# Nanobody replacements against CHCHD7

The target was human coiled-coil-helix-coiled-coil-helix domain-containing protein 7 (CHCHD7).

Target sequence: MPSVTQRLRDPDINPCLSESDASTRCLDENNYDRERCSTYFLRYKNCRRFWNSIVMQRRKNGVKPFMPTAAERDEILRAVGNMPY

Starting nanobody, numbered sequentially along the chain: EVQLVESGGGLVQPGRSLTLSCAASGFTFSSYAMGWYRQAPGKQRELVATIYSGSTLYADSVKGRFTISRDNAKNSIYLQMNSLRPEDTALYYCAAPEYDWGTYFDELGYDYWGQGTQVTVSS

Predicted starting complex, target first:
């Protein structure tokens, strides 16, 4: 079995890696002052909300994998036009 | 309202075992990822184990010694901790996310947290 770190860093499993990394970097750079990082946390939450909506649509339509792969997600974001998070 | 309540912590000698419990209420339990985290004094909170739909992941430091399990009828998850070591001493938290998207999250992806239960391993 891959380690927990490897699975959490797999872009096909976690669509919000960049947003998570930005949030962690903000905490590291600001001595873990969470109030200074609220914009990053919000973006990360919005990322999770957006991809949850896509997963729900694909489950309803029987499209697998339910979480789109990294390549499929790039196509979805391109089609949306404006960054949704 | 979502509530997570941990129990089962205590003071034990190295090599002994403990079972932690987390009772959940306020959401549909069976479809969500859940996890155990721990925080030792002076350190950042770290993942111990996660469970989603019967699939489990473990931190390397606890793999083979700890087992996460789920009982949907009781709306609870458990952490069986065997062969405890002093470095396992920490406040143990149960966590759950707001959204059910079918994958595991890092710590910042969990929205609901319990108050924690203390585990102390000392000779």
């Amino acid at each position: 079995m891959p380690s927990v770190t490897q699975r959490l860093r797999d872009p096909d499993i976690n669509p919000c890696l960049s947003e998570s990394d930005a949030s962690t970097r903000c905490l590291d750079e600001n001595n873990y002052d969470r109030e200074r990082c609220s914009t990053y946390f919000l973006r990360y939450k919005n990322c999770r909300r957006f991809w949850n909506s896509i997963v729900m649509q694909r489950r309803k339509n029987g499209v697998k994998p339910f979480m789109p792969t990294a390549a499929e997600r790039d196509e979805i974001l391109r089609a949306v036009g404006n960054m949704p998070y | 309202e979502v509530q997570l309540v941990e129990s089962g912590g205590g003071l034990v000698q190295p090599g002994r075992s403990l079972t932690l419990s987390c009772a959940a209420s306020g959401f549909t339990f069976s479809s969500y990822a859940m996890g155990w985290y721990r925080q030792a004094p002076g350190k950042q909170r770290e993942l111990v184990a996660t469970i989603y739909s019967g699939s489990t992941l473990y931190a390397d430091s606890v793999k083979g010694r700890f087992t996460i399990s789920r009982d949907n009828a009781k709306n609870s998850i458990y952490l069986q901790m065997n062969s405890l070591r002093p470095e396992d001493t920490a406040l143990y938290y149960c966590a759950a996310p707001e959204y059910d998207w079918g994958t595991y999250f890092d710590e910042l992806g969990y929205d609901y947290w319990g108050q924690g239960t203390q585990v102390t391993v000392s000779s």

All structures were predicted, and every outcome came from comparing computed interfaces rather than from measurement.

## L108Y

Mutant L108Y showed essentially no change in predicted affinity. In the binder's CDR3, leucine had rested against target S23, F41 and Y44. Tyrosine kept the aromatic partners and exchanged S23 for target L27 and R34. The patch seemed to accept a larger ring without rewarding it, and the starting sequence remained the working design.

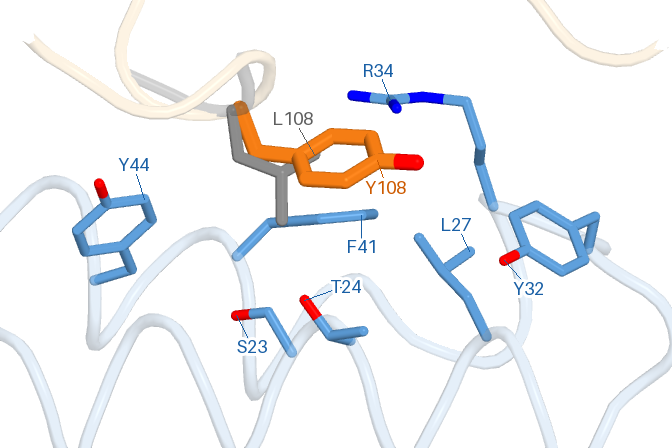
L108Y beside target S23, L27, R34, F41 and Y44, with the old side chain gray, the new one orange and target residues blue. Dashes in these pictures mark polar contacts in a single prediction; the description keeps to bonds found in a majority of the models.

## T50V

Relative to the working design, T50V made the modelled interaction stronger. Neither residue at this CDR2 position touched the target consistently, so contacts did not explain the gain. Valine has a methyl where threonine has a hydroxyl, which may have suited the binder's own packing. V50 was carried forward.

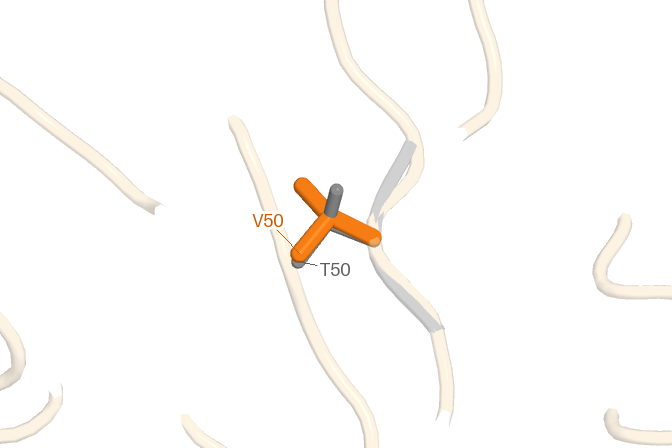
T50V, with the old binder laid onto the new pose and no target residue near enough to draw.

## D106Y

With D106Y, binding was expected to be poorer. The CDR3 aspartate had hydrogen-bonded to target S20 and Y44. Tyrosine instead lay across target S20, S23, T24, L27 and Y44, without those bonds. The wider contact apparently did not make up for a small, well-placed hydrogen-bond acceptor, and D106 stayed.

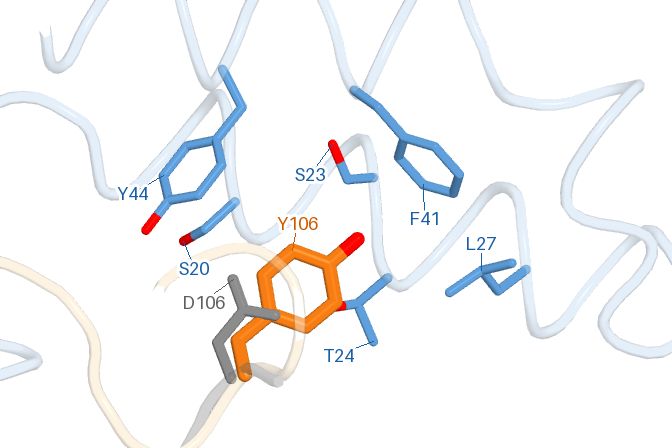
D106Y among target S20, S23, T24, L27 and Y44.

## V50A+T103E

The computed call on V50A+T103E was probably worse. In CDR3, T103 had only grazed target L8, whereas glutamate met target V4 and formed a salt bridge with R7. Binder position 50 still made no lasting contact. Elsewhere, binder R45 came close to the like-charged target R34. That repulsion or the smaller side chain at 50 could have offset the new bridge, but the effects were not separated. Neither replacement was kept.

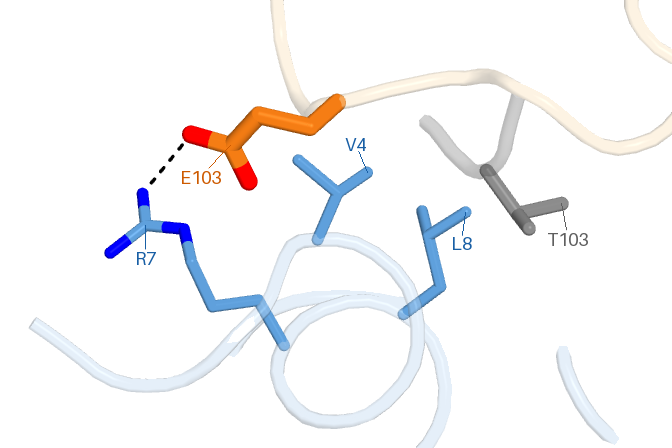
T103E near target V4, R7 and L8, with the old binder laid onto the new pose.

## Y104F

Mutant Y104F gave a gain in predicted affinity. This CDR3 ring leaned on target L8 both before and after losing its hydroxyl. Binder Y52 now also reached L8, and binder F105 reached target R9. A less polar ring may have settled more easily beside the leucine and helped its neighbours close in. F104 joined V50 in the working design.

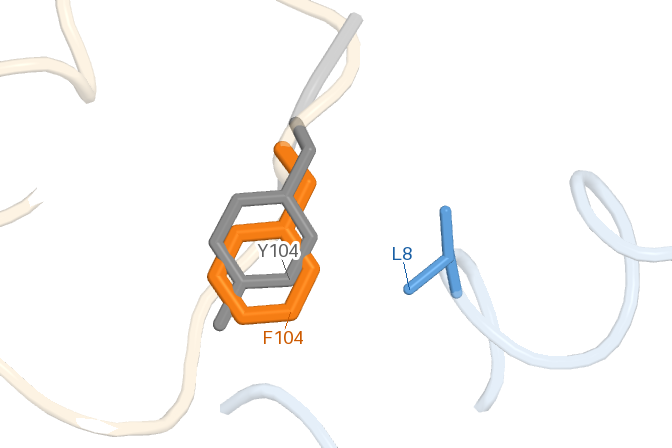
Y104F next to target L8.

## V50A+F104Y+Y110W

Compared with the working design, V50A+F104Y+Y110W made the predicted interaction far weaker. Beforehand, binder F104 had touched target L8, while V50 and the CDR3 residue Y110 had no stable partner on the target. The mutant could not be placed reliably, leaving no new contacts to explain the loss. It was set aside.

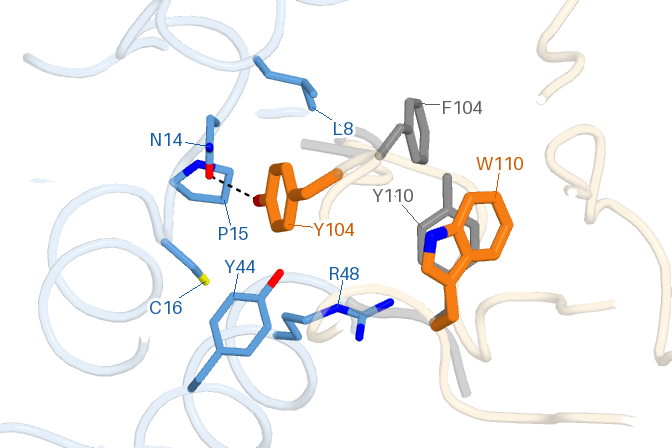
F104Y and Y110W, with target L8, N14, C16, Y44 and R48.

## V50A+T103V+F104Y

Binding was predicted to be poorer with V50A+T103V+F104Y. Binder V103 sat against target L8 and used its backbone to hydrogen-bond to N14, while A50 made no steady contact. The ring at binder position 104 moved from target L8 to Y44 and R48. Meanwhile, binder D106 lost its bond to target Y44, and binder L108 lost touch with target S23. The rearrangement may have cost more than it added, and the working design was unchanged.

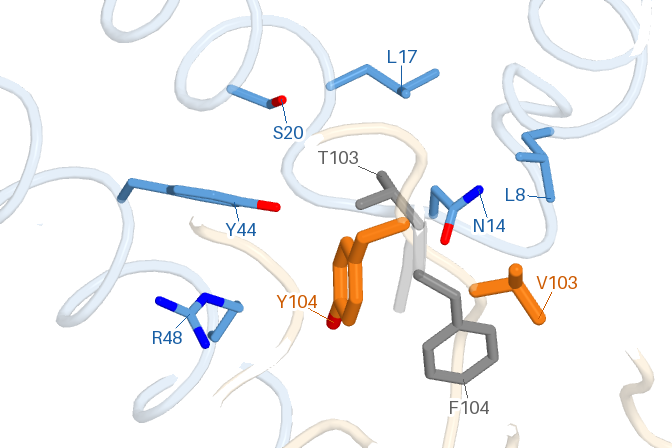
T103V and F104Y near target L8, N14, Y44 and R48.

## V50A+F104Y+D106T

For V50A+F104Y+D106T, the prediction was slightly worse. Binder Y104 stayed on target L8, and A50 had no lasting target contact. Threonine at 106 only brushed target S20 and T24, giving up the aspartate's hydrogen bonds to S20 and Y44. This fitted the preference for aspartate seen with D106Y, although the other replacements could have contributed. None was adopted.

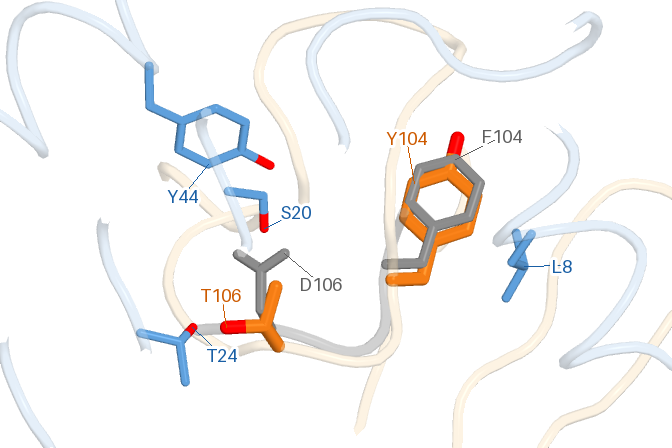
D106T and F104Y, with target L8, S20, T24 and Y44.

## V50A+F104Y+E107Y

Mutant V50A+F104Y+E107Y suffered a large loss in computed affinity. E107 in CDR3 had formed a salt bridge with target R34, and the uncharged tyrosine found no steady partner. The binder shifted: its framework Q44 left target Y32, its Y104 only skimmed target R7 and L8, and A50 still lacked a lasting contact. Because V50A+F104Y had also appeared in milder losses, the missing bridge was a plausible cause, perhaps as an anchor for the pose. The mutant was dropped.

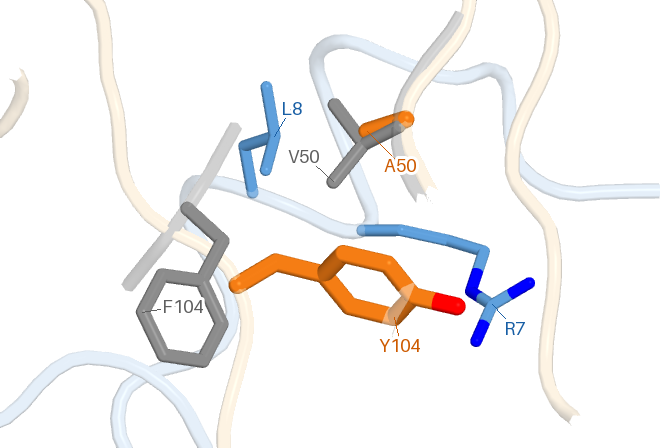
F104Y and V50A with target R7 and L8, the old binder laid onto the new pose.

## V50A+Y52E+A96K+F104Y+Y110M

Against the working design, V50A+Y52E+A96K+F104Y+Y110M strengthened the modelled interaction. In CDR2, Y52E traded packing against target V4 and L8 for a salt bridge with R7. Binder Y104 left target L8 for a site lined by N14, C16, Y44 and R48, and hydrogen-bonded to the C16 backbone. Such a partly polar site could suit a ring bearing a hydroxyl. Next to it, binder T103 gained hydrogen bonds to target N14.

Binder position 50 and CDR3 positions 96 and 110 had no consistent target contact before or after. No single replacement could be credited, but V50A+F104Y was evidently compatible with a gain in this setting. The whole set entered the working design.

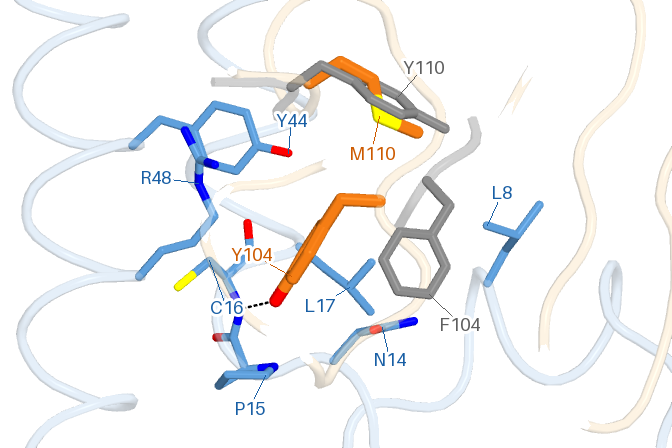
F104Y and Y110M, with target L8, N14, C16, Y44 and R48.

## W101T+L108Y

With W101T+L108Y, binding was expected to be far poorer. The CDR3 tryptophan had spread over target P15, R48, W51, N52, V55 and M67. Threonine preserved a hydrogen bond to N52 but covered only N52 and V55. Binder Y108 gained a hydrogen bond to target R34, while losing the leucine's contact with S23 and F41 and its backbone bond to R48. The salt bridge from binder D100 to target R59 also went.

L108Y alone had been about neutral in the starting design, so removing the broad indole ring was the likelier cause. W101 and L108 were retained.

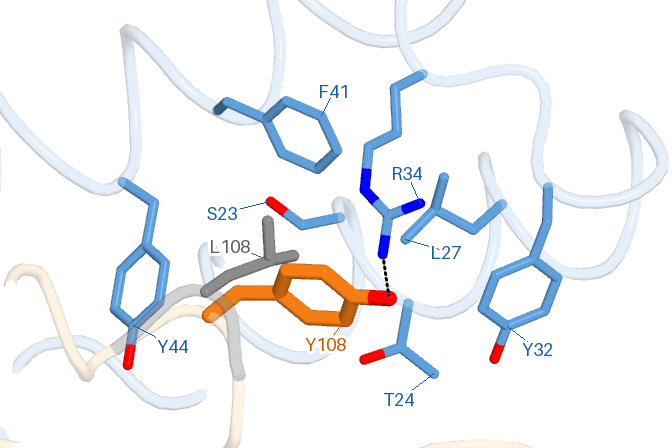
L108Y surrounded by target S23, L27, R34, F41 and Y44.

## A50L+E52S+F105W

The computed verdict on A50L+E52S+F105W was far worse. Serine at binder position 52, short and uncharged, lost the salt bridge to target R7 and offered no steady contact in return. L50 made none either. In CDR3, the bulkier W105 lay on target N14 and R48, whereas phenylalanine had met L8. Binder D100 lost its bridge to target R59, and binder W101 its hydrogen bond to target N52. Both loops seemed to have been disturbed, and the replacements were discarded.

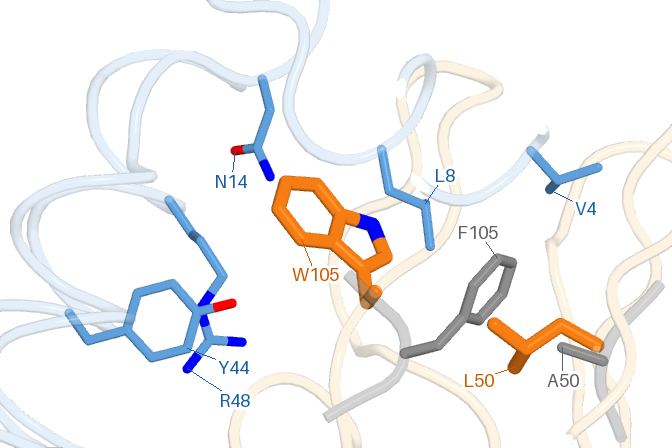
F105W and A50L, with target V4, L8, N14, Y44 and R48.

## A33Y+A50L+E52S

Mutant A33Y+A50L+E52S showed a steep fall in predicted affinity. The new CDR1 tyrosine reached target L8, which binder L50 touched only lightly. The bridge to target R7 disappeared again, along with the bonds from binder T103 to target N14 and the contact of binder W101 with target W51. Sharing A50L+E52S with the previous mutant made that pair suspect, though neither was tested alone. The working design stood.

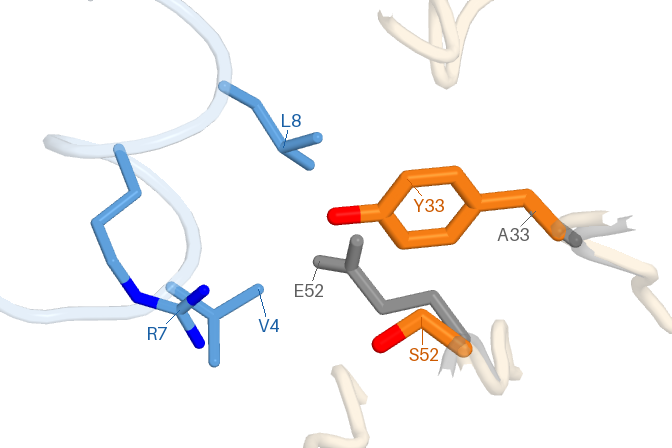
E52S and A33Y near target V4, R7 and L8.

## E52Y+G102A

Relative to the working design, E52Y+G102A made the predicted interaction stronger. Restoring tyrosine at binder position 52 exchanged the bridge to target R7 for packing against the nonpolar V4 and L8. In CDR3, G102 had grazed target I13 and N14, while alanine had no lasting contact, and binder T103 lost its backbone bond to N14. The gain might have come from covering the nonpolar patch, from alanine stiffening the loop, or from both. Both replacements were kept.

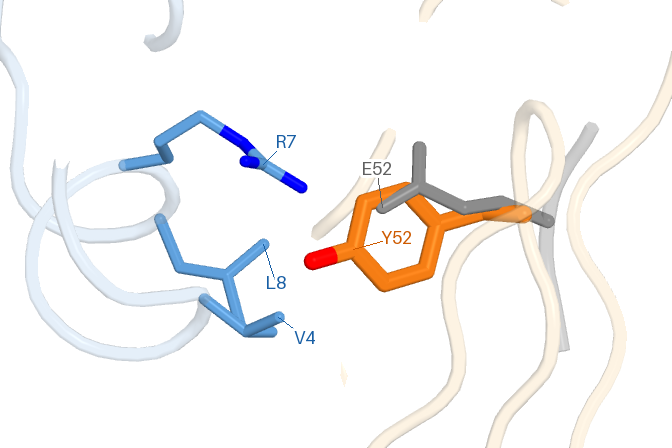
E52Y beside target V4, R7 and L8.

## The resulting design and what CHCHD7 favored

The best design overall carried T50A+A96K+G102A+Y110M relative to the start. It was predicted to bind far better, with a confidently modelled interface. None of these residues touched the target steadily, so they presumably acted by shaping the binder's loops. Y104, for example, was tyrosine at both start and finish but ended in a different site.

Final sequence: EVQLVESGGGLVQPGRSLTLSCAASGFTFSSYAMGWYRQAPGKQRELVAAIYSGSTLYADSVKGRFTISRDNAKNSIYLQMNSLRPEDTALYYCAKPEYDWATYFDELGMDYWGQGTQVTVSS

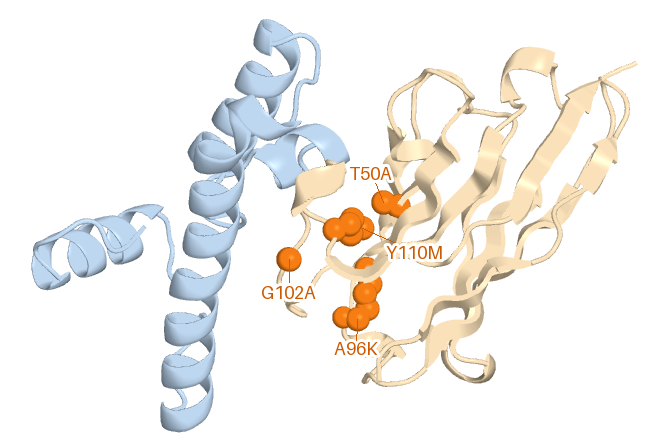
The whole final complex, with the target pale blue, the binder pale orange and side chains that differ from the start as orange spheres.

The predictions favored an interface carried mainly by CDR3. It had a large aromatic at binder 101 spanning target P15, R48, W51, N52, V55 and M67, and leucine at 108 against target S23, F41 and Y44, where tyrosine alone brought no benefit. At binder 104, phenylalanine was preferred while the ring faced target L8, but the best design placed tyrosine among target N14, C16, Y44 and R48. The binder's aromatic Y52 and F105 covered the target's V4 and L8 patch, its Y99 lay along target R48, R49 and N52, and its framework Q44 met target Y32.

Around this packing, the favored models paired the acidic binder residues D100, E107 and D111 with target R59, R34 and R48, respectively. Short polar side chains supplied hydrogen bonds: binder D106 to target S20 and Y44, binder T103 to target N14, and binder S55 to target R7.

The predictions disfavored tyrosine in place of binder D106. They also went strongly against mutants that shrank W101, removed the charge at 107, put tryptophan at 110 or combined L50 with S52, although each of these came with other replacements. Added contacts generally did not pay when established polar pairings were lost, while modest changes just outside the interface were worth exploring.